# Replacements in a minibinder against a histidine kinase

The target is a histidine kinase from Alphaproteobacteria, or possibly one domain of it: MIDWDRVAELRDEVGAEDFREVVDLFLEEVDEVIKRMKAMSDSSSLEQDLHFLKGSSLNLGFAAFSALCRDGEKAAREGRSEVINMAKIFDSYAQSRSEFISRAVA

The starting minibinder is: EPNYSYRALIRPERGRFFVLVRLVNGDRLFIVSKPSEPGRTFKVIINDYDDDDDNEEYDYNYDELLALLRKYGLDEVVELLEEFVAAVAA

In silico complex, binder last:
Amino acid sequence: MIDWDRVAELRDEVGAEDFREVVDLFLEEVDEVIKRMKAMSDSSSLEQDLHFLKGSSLNLGFAAFSALCRDGEKAAREGRSEVINMAKIFDSYAQSRSEFISRAVA
Amino acid sequence: EPNYSYRALIRPERGRFFVLVRLVNGDRLFIVSKPSEPGRTFKVIINDYDDDDDNEEYDYNYDELLALLRKYGLDEVVELLEEFVAAVAA
Repeated sequence: MIDWDRVAELRDEVGAEDFREVVDLFLEEVDEVIKRMKAMSDSSSLEQDLHFLKGSSLNLGFAAFSALCRDGEKAAREGRSEVINMAKIFDSYAQSRSEFISRAVA
Repeated sequence: EPNYSYRALIRPERGRFFVLVRLVNGDRLFIVSKPSEPGRTFKVIINDYDDDDDNEEYDYNYDELLALLRKYGLDEVVELLEEFVAAVAA
């Protein structure tokens, strides 16, 4: 679910004293995108949103979630948005976010 | 109609510069000052339209980072960087 080596790299890059605040910046942004995707009925920005979620979540070490976003981005780019399991993507984010907060910033 | 958005955490008194950029196409830049040389060297992590799972990571000096930010049209981030470097130098 989480790439803990990447989490450790991020912590080293930003410094222990700033890590929580930097994580909050990432999560605020990702949370806003997730919220908007859940509220929207059209898919006009789906590829761009999944592309963004893929890149941002890689920085946080959300490896499983990022892989789902990558697969969804590819499907949307190829005009196959109907095969994307959005519920699975949202569930993976919720699980990754919960695990990350309980272990990385506890 | 903004061409990009960003979030910033900038602590000149501690030499820390963190900026997250989202481009309109969903590409992302994460800009981090290096603690050993806070006004001089930076890491930039870029996620672009690549089928690869990897982010691209680059080490930039100040002039290279300015050029990168101007290439992307990130004028507000250029201002933040210039203010940060001036504050660190003082």

All structures and binding effects described here are predicted by computation, not measured.

## G26L+D52G

The binder's Gly26, on strand 3, grazes the target's Gln48, His51 and Phe52, while its loop residue Asp52 just reaches the target's Lys54. Is G26L+D52G deleterious to binding?

Yes, it is predicted to be, so the starting design remains the incumbent. Leu26 rests against the target's Gln48 and His51, and Gly52 stays marginal. The binder's Asp27 loses its hydrogen bond to that histidine, so added bulk may disturb this edge, though either replacement could be responsible.

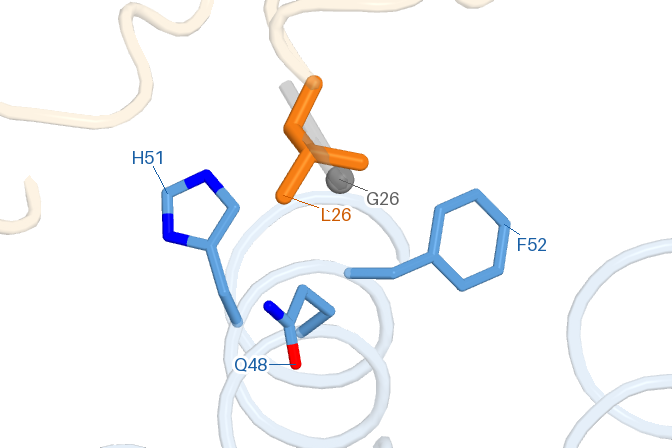
G26L, with the old residue in gray, the new in orange, and the target's Gln48, His51 and Phe52 in blue. Only one of the repeated predictions is pictured each time, with dashes for its possible hydrogen bonds; only those that persist from model to model count as bonds in the text.

## K43H

Lys43, on the binder's strand 4, lies against the target's Glu13 and forms a salt bridge with it. Does K43H reduce how well the binder holds on?

Yes, the modelled hold is reduced, and Lys43 stays. Histidine still touches Glu13 but forms no salt bridge. Being shorter and mostly uncharged, it is probably a poorer partner for this acid.

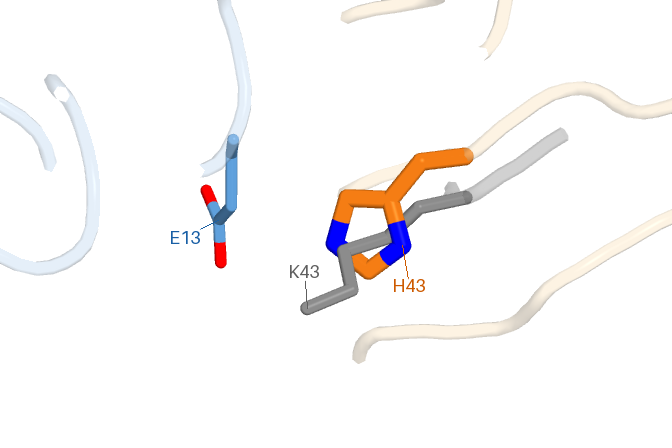
K43H beside the target's Glu13.

## G26W

The binder's Gly26 has no side chain and only skims the target's Gln48, His51 and Phe52. Would G26W tighten or loosen the grip?

Loosen it greatly, the prediction says, and glycine is kept. Trp26 leans on the target's Gln48, but the binder loses Asp27's hydrogen bond to target His51 and Leu20's contact with target Leu25. The large ring seems to keep the sheet from seating properly.

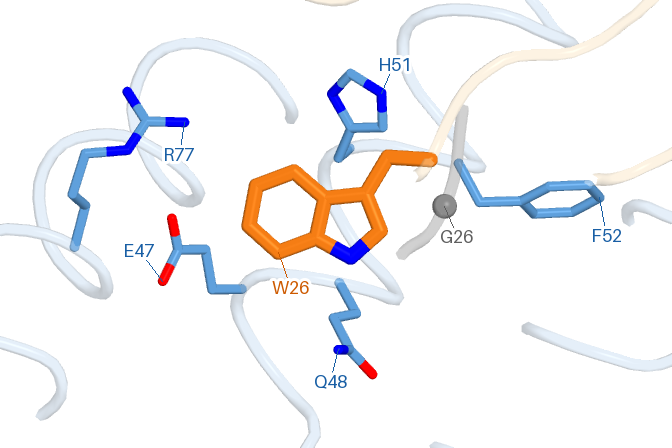
G26W with the target's Glu47, Gln48, His51, Phe52 and Arg77.

## R7N+I45S

On the binder's strand 1, Arg7 forms salt bridges with the target's Glu28 and Glu32 and touches its Glu29. Ile45, on strand 4, brushes the target's Arg6, Glu13 and Asn59. Is R7N+I45S a favourable change?

No, it is computed to be strongly unfavourable and is dropped. Asn7 touches the target's Leu25 instead of the acids, and Ser45 has no lasting contact. Lost charge pairing is a plausible cause, but removing isoleucine, a good strand former, may also matter.

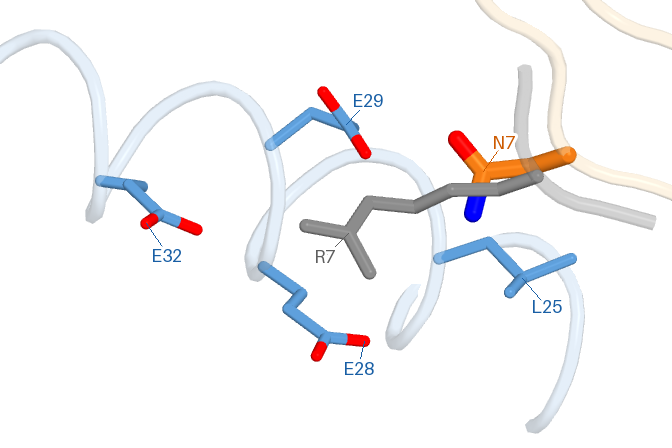
R7N with the target's Leu25, Glu28, Glu29 and Glu32.

## R28M

Arg28, on the binder's strand 3, lies against the target's Phe52 and Ser56, hydrogen bonding to the serine. In which direction does R28M move binding?

Upward: predicted binding improves, and this design becomes the incumbent. Met28 keeps both neighbours without the hydrogen bond. The binder's Ser5 and Arg7 also gain polar links to the target's Glu29. A flexible, nonpolar side chain probably suits the surface by the target's Phe52 better than a charge that must shed water.

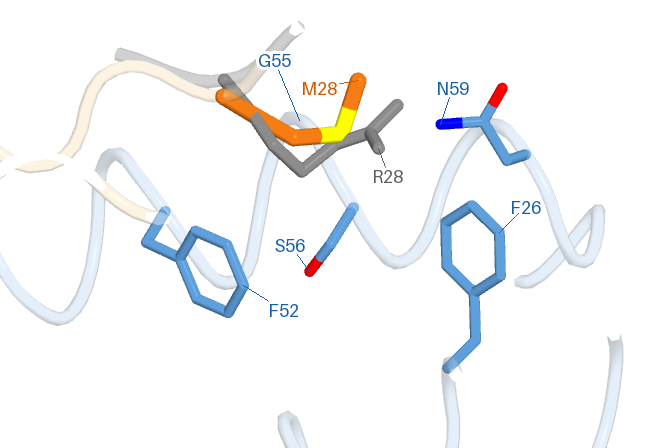
R28M among the target's Phe26, Phe52, Gly55, Ser56 and Asn59.

## R16Y+N47H

The binder's Arg16, on strand 2, hydrogen bonds to the backbone of target Val14 and pairs with target Asp18. Asn47, on strand 4, touches target Gly55. What does R16Y+N47H do to affinity?

Nothing discernible in the prediction, so the incumbent stands. Tyr16 keeps the backbone bond and trades the salt bridge for packing. His47 contacts the target's His51, Lys54 and Gly55, bonding to the backbone of the first. Gains and losses may cancel.

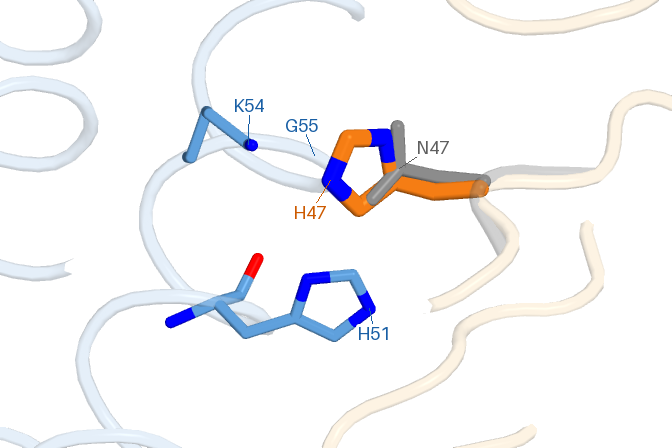
N47H with the target's His51, Lys54 and Gly55.

## M28R+T41G

The binder's Met28 sits against the target's Phe52 and Ser56, whereas Thr41, on strand 4, has no consistent target partner. Does M28R+T41G harm binding?

Yes, it is modelled as deleterious, and Met28 stays. The restored arginine touches the target's Phe52, Gly55 and Ser56 and hydrogen bonds to its Asn59, but binder Ser5 loses its bond to target Glu29. This fits the preference for methionine seen with R28M alone, although glycine could also weaken strand 4.

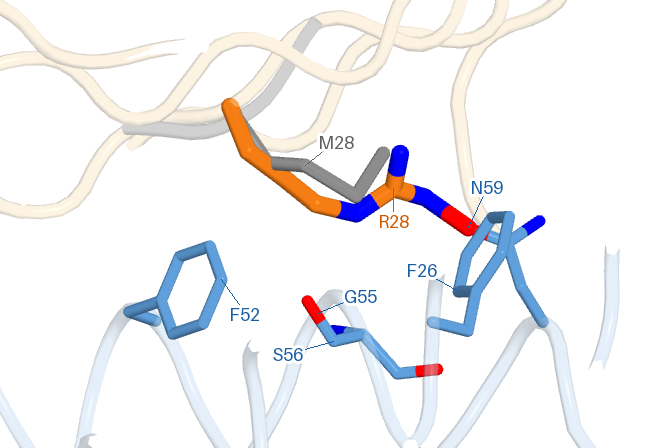
M28R among the target's Phe26, Phe52, Gly55, Ser56 and Asn59.

## R40G

Arg40 occupies a binder loop and makes no lasting contact with the target. Does R40G weaken the binder's hold?

No, the expected hold is about the same, and the replacement is not adopted. Gly40 makes no contact either, and the interface is unchanged, presumably because this position lies outside it.

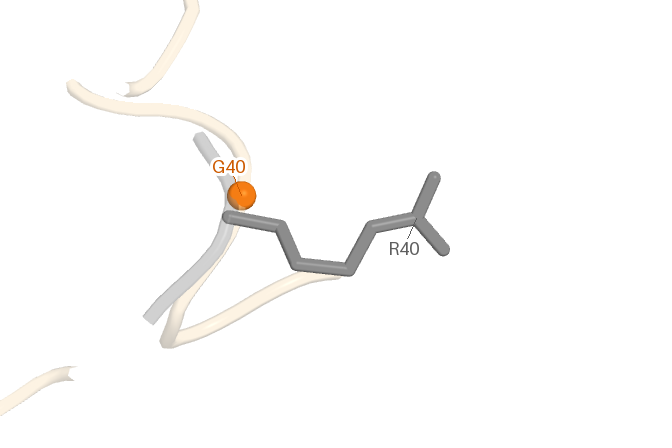
R40G, with no target residue near enough to draw.

## S5D+F30V

Ser5, on the binder's strand 1, hydrogen bonds to the target's Glu29. Phe30, on strand 3, covers the target's Val14, Val22 and Phe26. Would S5D+F30V make the grip tighter or looser?

Likely neither, as modelled, and the incumbent stays. Asp5 sits near like charges on the target's Glu29 and Glu32, and Val30 retains only target Phe26. Both look costly, so the contacts do not readily explain the tie, though binder Phe18 gains a contact with target Leu25.

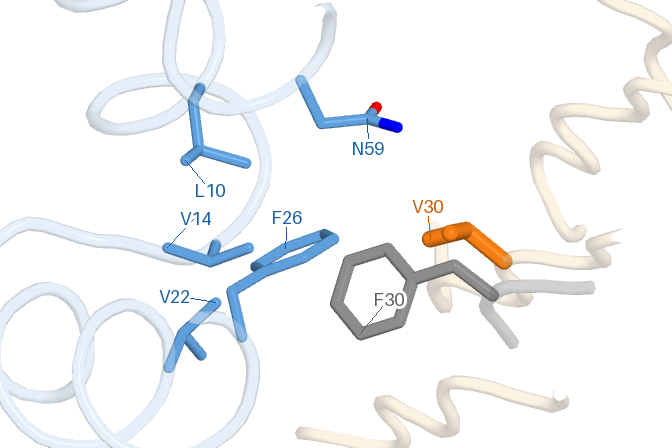
F30V with the target's Leu10, Val14, Val22, Phe26 and Asn59.

## Y49R+N55L

In a binder loop, Tyr49 now only brushes the target's His51 and Arg77, while Asn55 hydrogen bonds to the backbone of target Gly55. Is Y49R+N55L favourable for binding?

It is predicted to be neutral and is not carried forward. Arg49 touches the target's His51 and pairs with its Glu47, but also approaches its positive Arg77. Leu55 exchanges the hydrogen bond for packing against target Gly55, Leu58 and Asn59. Each gain may be offset by its cost.

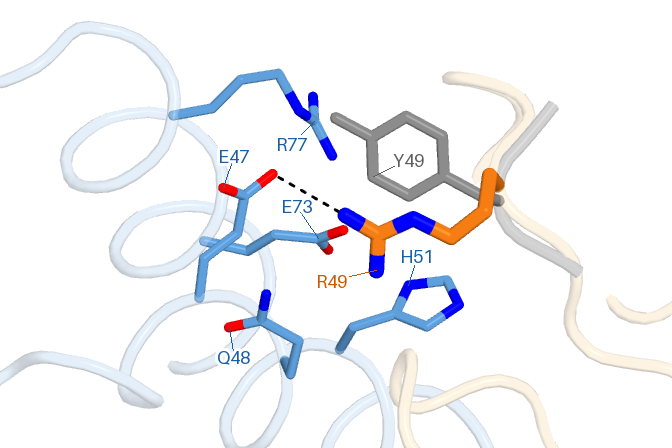
Y49R with the target's Glu47, Gln48, His51, Glu73 and Arg77.

## G26E

In the incumbent, the backbone of binder Gly26 hydrogen bonds to that of target Phe52. Which way does binding go with G26E?

Downward: computed binding deteriorates, and Gly26 remains. Glu26 presses against the target's Gln48 and Phe52, lacks the backbone bond and approaches the target's Asp49. Repulsion may contribute, but the leucine and tryptophan designs also fare worse, suggesting a shared need for glycine's small size or backbone freedom.

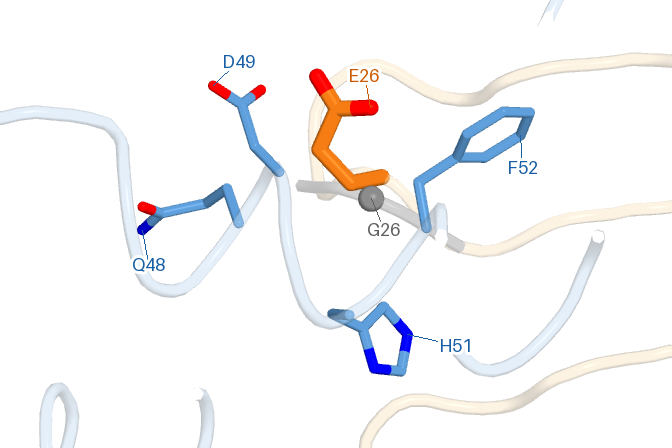
G26E with the target's Gln48, Asp49, His51 and Phe52.

## N47F+Y49H

The binder's Asn47 touches the target's Gly55, and its Tyr49 makes only glancing contact with the target's His51 and Arg77. How does N47F+Y49H affect affinity?

Predicted affinity increases, and both replacements join Met28 in the incumbent. Phe47 spreads across the target's His51, Lys54 and Gly55, while His49 settles against the same histidine. Glycine leaves a flat patch on the target helix that may welcome a nonpolar ring. His47 reaches the same residues in a neutral design, so contact alone seems insufficient, and neither replacement can take sole credit.

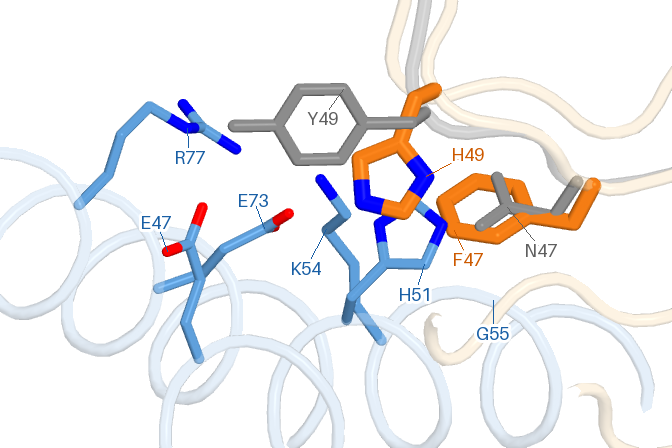
N47F+Y49H with target residues including His51, Lys54, Gly55 and Arg77.

## V24K+E57K

The binder's loop residue Val24 grazes the target's Gln48, and Glu57, on strand 5, lies near the target's Glu13. Is V24K+E57K deleterious to binding?

No, it is predicted to be advantageous, and both enter the incumbent. Lys24 remains peripheral, but Lys57 forms salt bridges with the target's Glu9 and Glu13. Turning repulsion into attraction is a likely explanation, although the replacements are not tested separately.

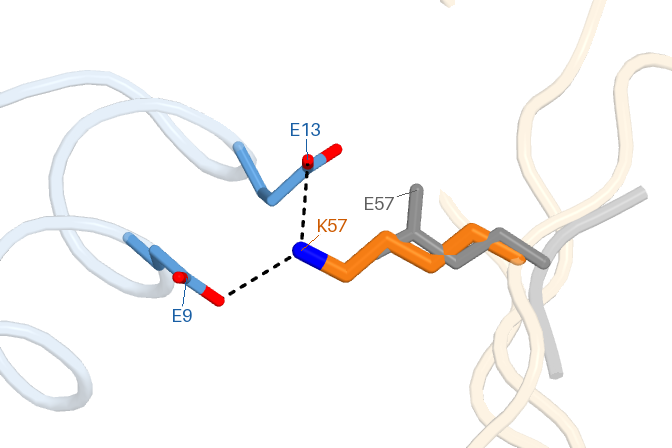
E57K beside the target's Glu9 and Glu13.

## F18H+F30L

Phe18, on the binder's strand 2, contacts the target's Val14, Asp18 and Val22. Binder Phe30 shares both valines and reaches target Phe26. Does F18H+F30L lessen the hold on the target?

Yes, the modelled hold falls sharply, and both phenylalanines stay. His18 hydrogen bonds to the target's Asp18 and Glu21, and Leu30 keeps only target Val22. The binder's Arg14 and Arg16 each lose a polar link too. The hydrophobic patch is probably left poorly covered. The tolerated S5D+F30V hints that losing Phe18, or both rings together, is the greater problem.

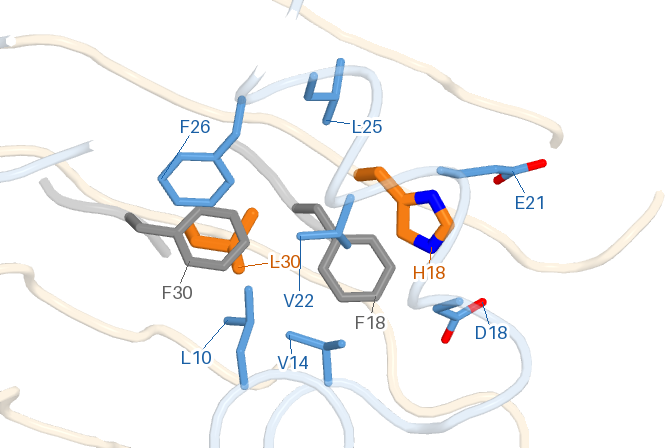
F18H+F30L with target residues including Val14, Asp18, Glu21, Val22 and Phe26.

## D54W

The incumbent's loop residue Asp54 forms a salt bridge with the target's Arg6. Would D54W firm up or slacken the grip?

Slacken it, by prediction, so Asp54 is retained. Trp54 scarcely reaches the target's Leu58, and binder Lys43 loses hold of target Glu13. Binder Lys57 now lies near target Arg6, suggesting that the aspartate helps balance a cluster of charges.

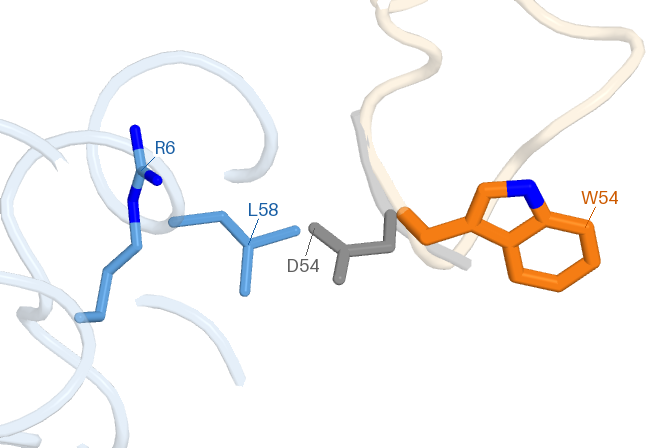
D54W with the target's Arg6 and Leu58.

## R11H

Arg11, on the binder's strand 1, pairs with the target's Glu21. Does R11H favour binding?

It is computed to be neither favourable nor harmful, and the incumbent is unchanged. His11 only skims the target's Asp18 and Glu21. The lost salt bridge apparently adds little, perhaps because water competes for both charges.

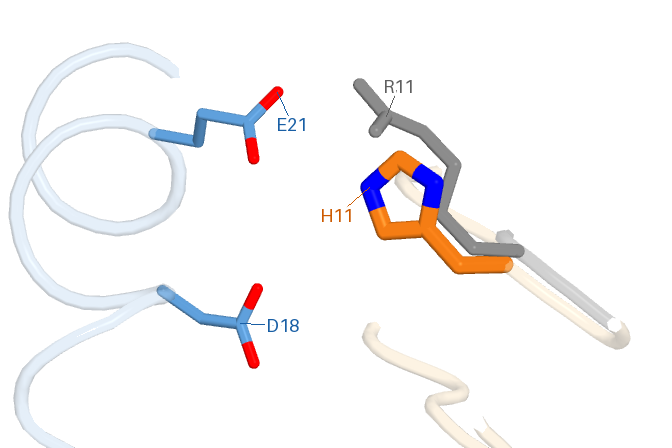
R11H beside the target's Asp18 and Glu21.

## R14L+N55A

In the binder's loops, Arg14 forms salt bridges with the target's Glu17 and Asp18, while Asn55 hydrogen bonds to the target's Asn59 and Gly55 backbone. In which direction does R14L+N55A shift binding?

Downward in the prediction, so neither is kept. Leu14 and Ala55 make no stable target contacts, and the salt bridges from binder Lys43 and Asp54 vanish too. These polar loop contacts probably steady the interface, though their separate contributions are unknown.

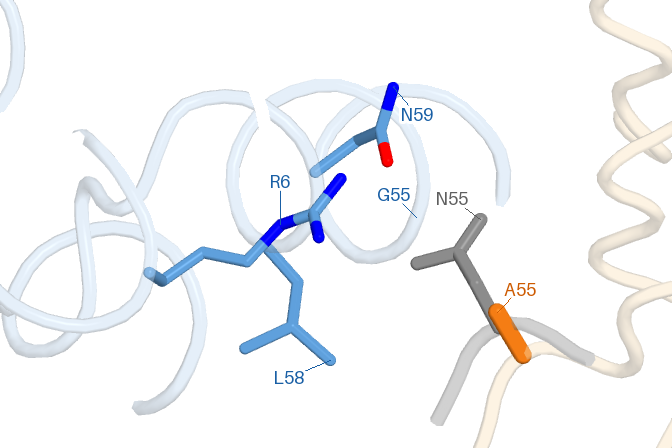
N55A with the target's Arg6, Gly55, Leu58 and Asn59.

## V24K+R28M+N47F+Y49H+E57K

The best design carries these five replacements and is predicted to bind far better than the start, with a confidently modelled interface.

Its sequence is: EPNYSYRALIRPERGRFFVLVRLKNGDMLFIVSKPSEPGRTFKVIIFDHDDDDDNEKYDYNYDELLALLRKYGLDEVVELLEEFVAAVAA

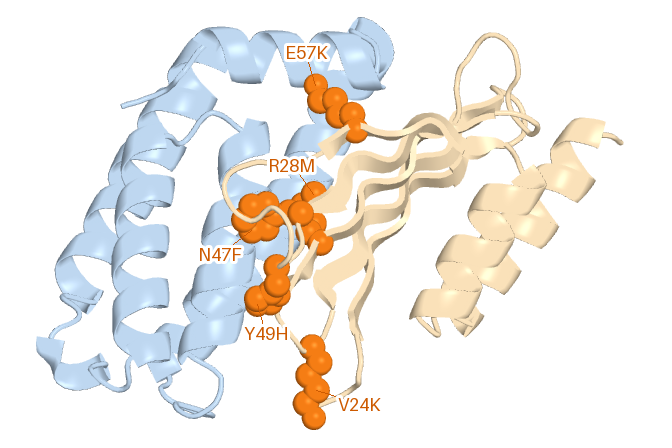
The final complex, with the target pale blue, the binder pale orange and side chains that differ from the start as orange spheres.

What does this target want from a binder?

The predictions favour a sheet that lays nonpolar side chains against the target's helices. Binder Phe18, Leu20 and Phe30 cover the target's Val14, Val22, Leu25 and Phe26. Methionine suits binder position 28, by target Phe52, and the Phe47 and His49 pair suits the surface around target His51 and Gly55.

Around that centre, they favour complementary charges: binder Arg7, Arg14, Lys43 and Lys57 facing the target's acids, and binder Asp54 facing its Arg6, with hydrogen bonds from binder Asn55. Among these, only Lys43 and Asp54 are supported by single replacements.

They disfavour adding a side chain at binder Gly26, removing the Phe18 and Phe30 rings together, or trading charged loop contacts for hydrophobic groups that find little to touch. Binder positions 11 and 40 appear more forgiving.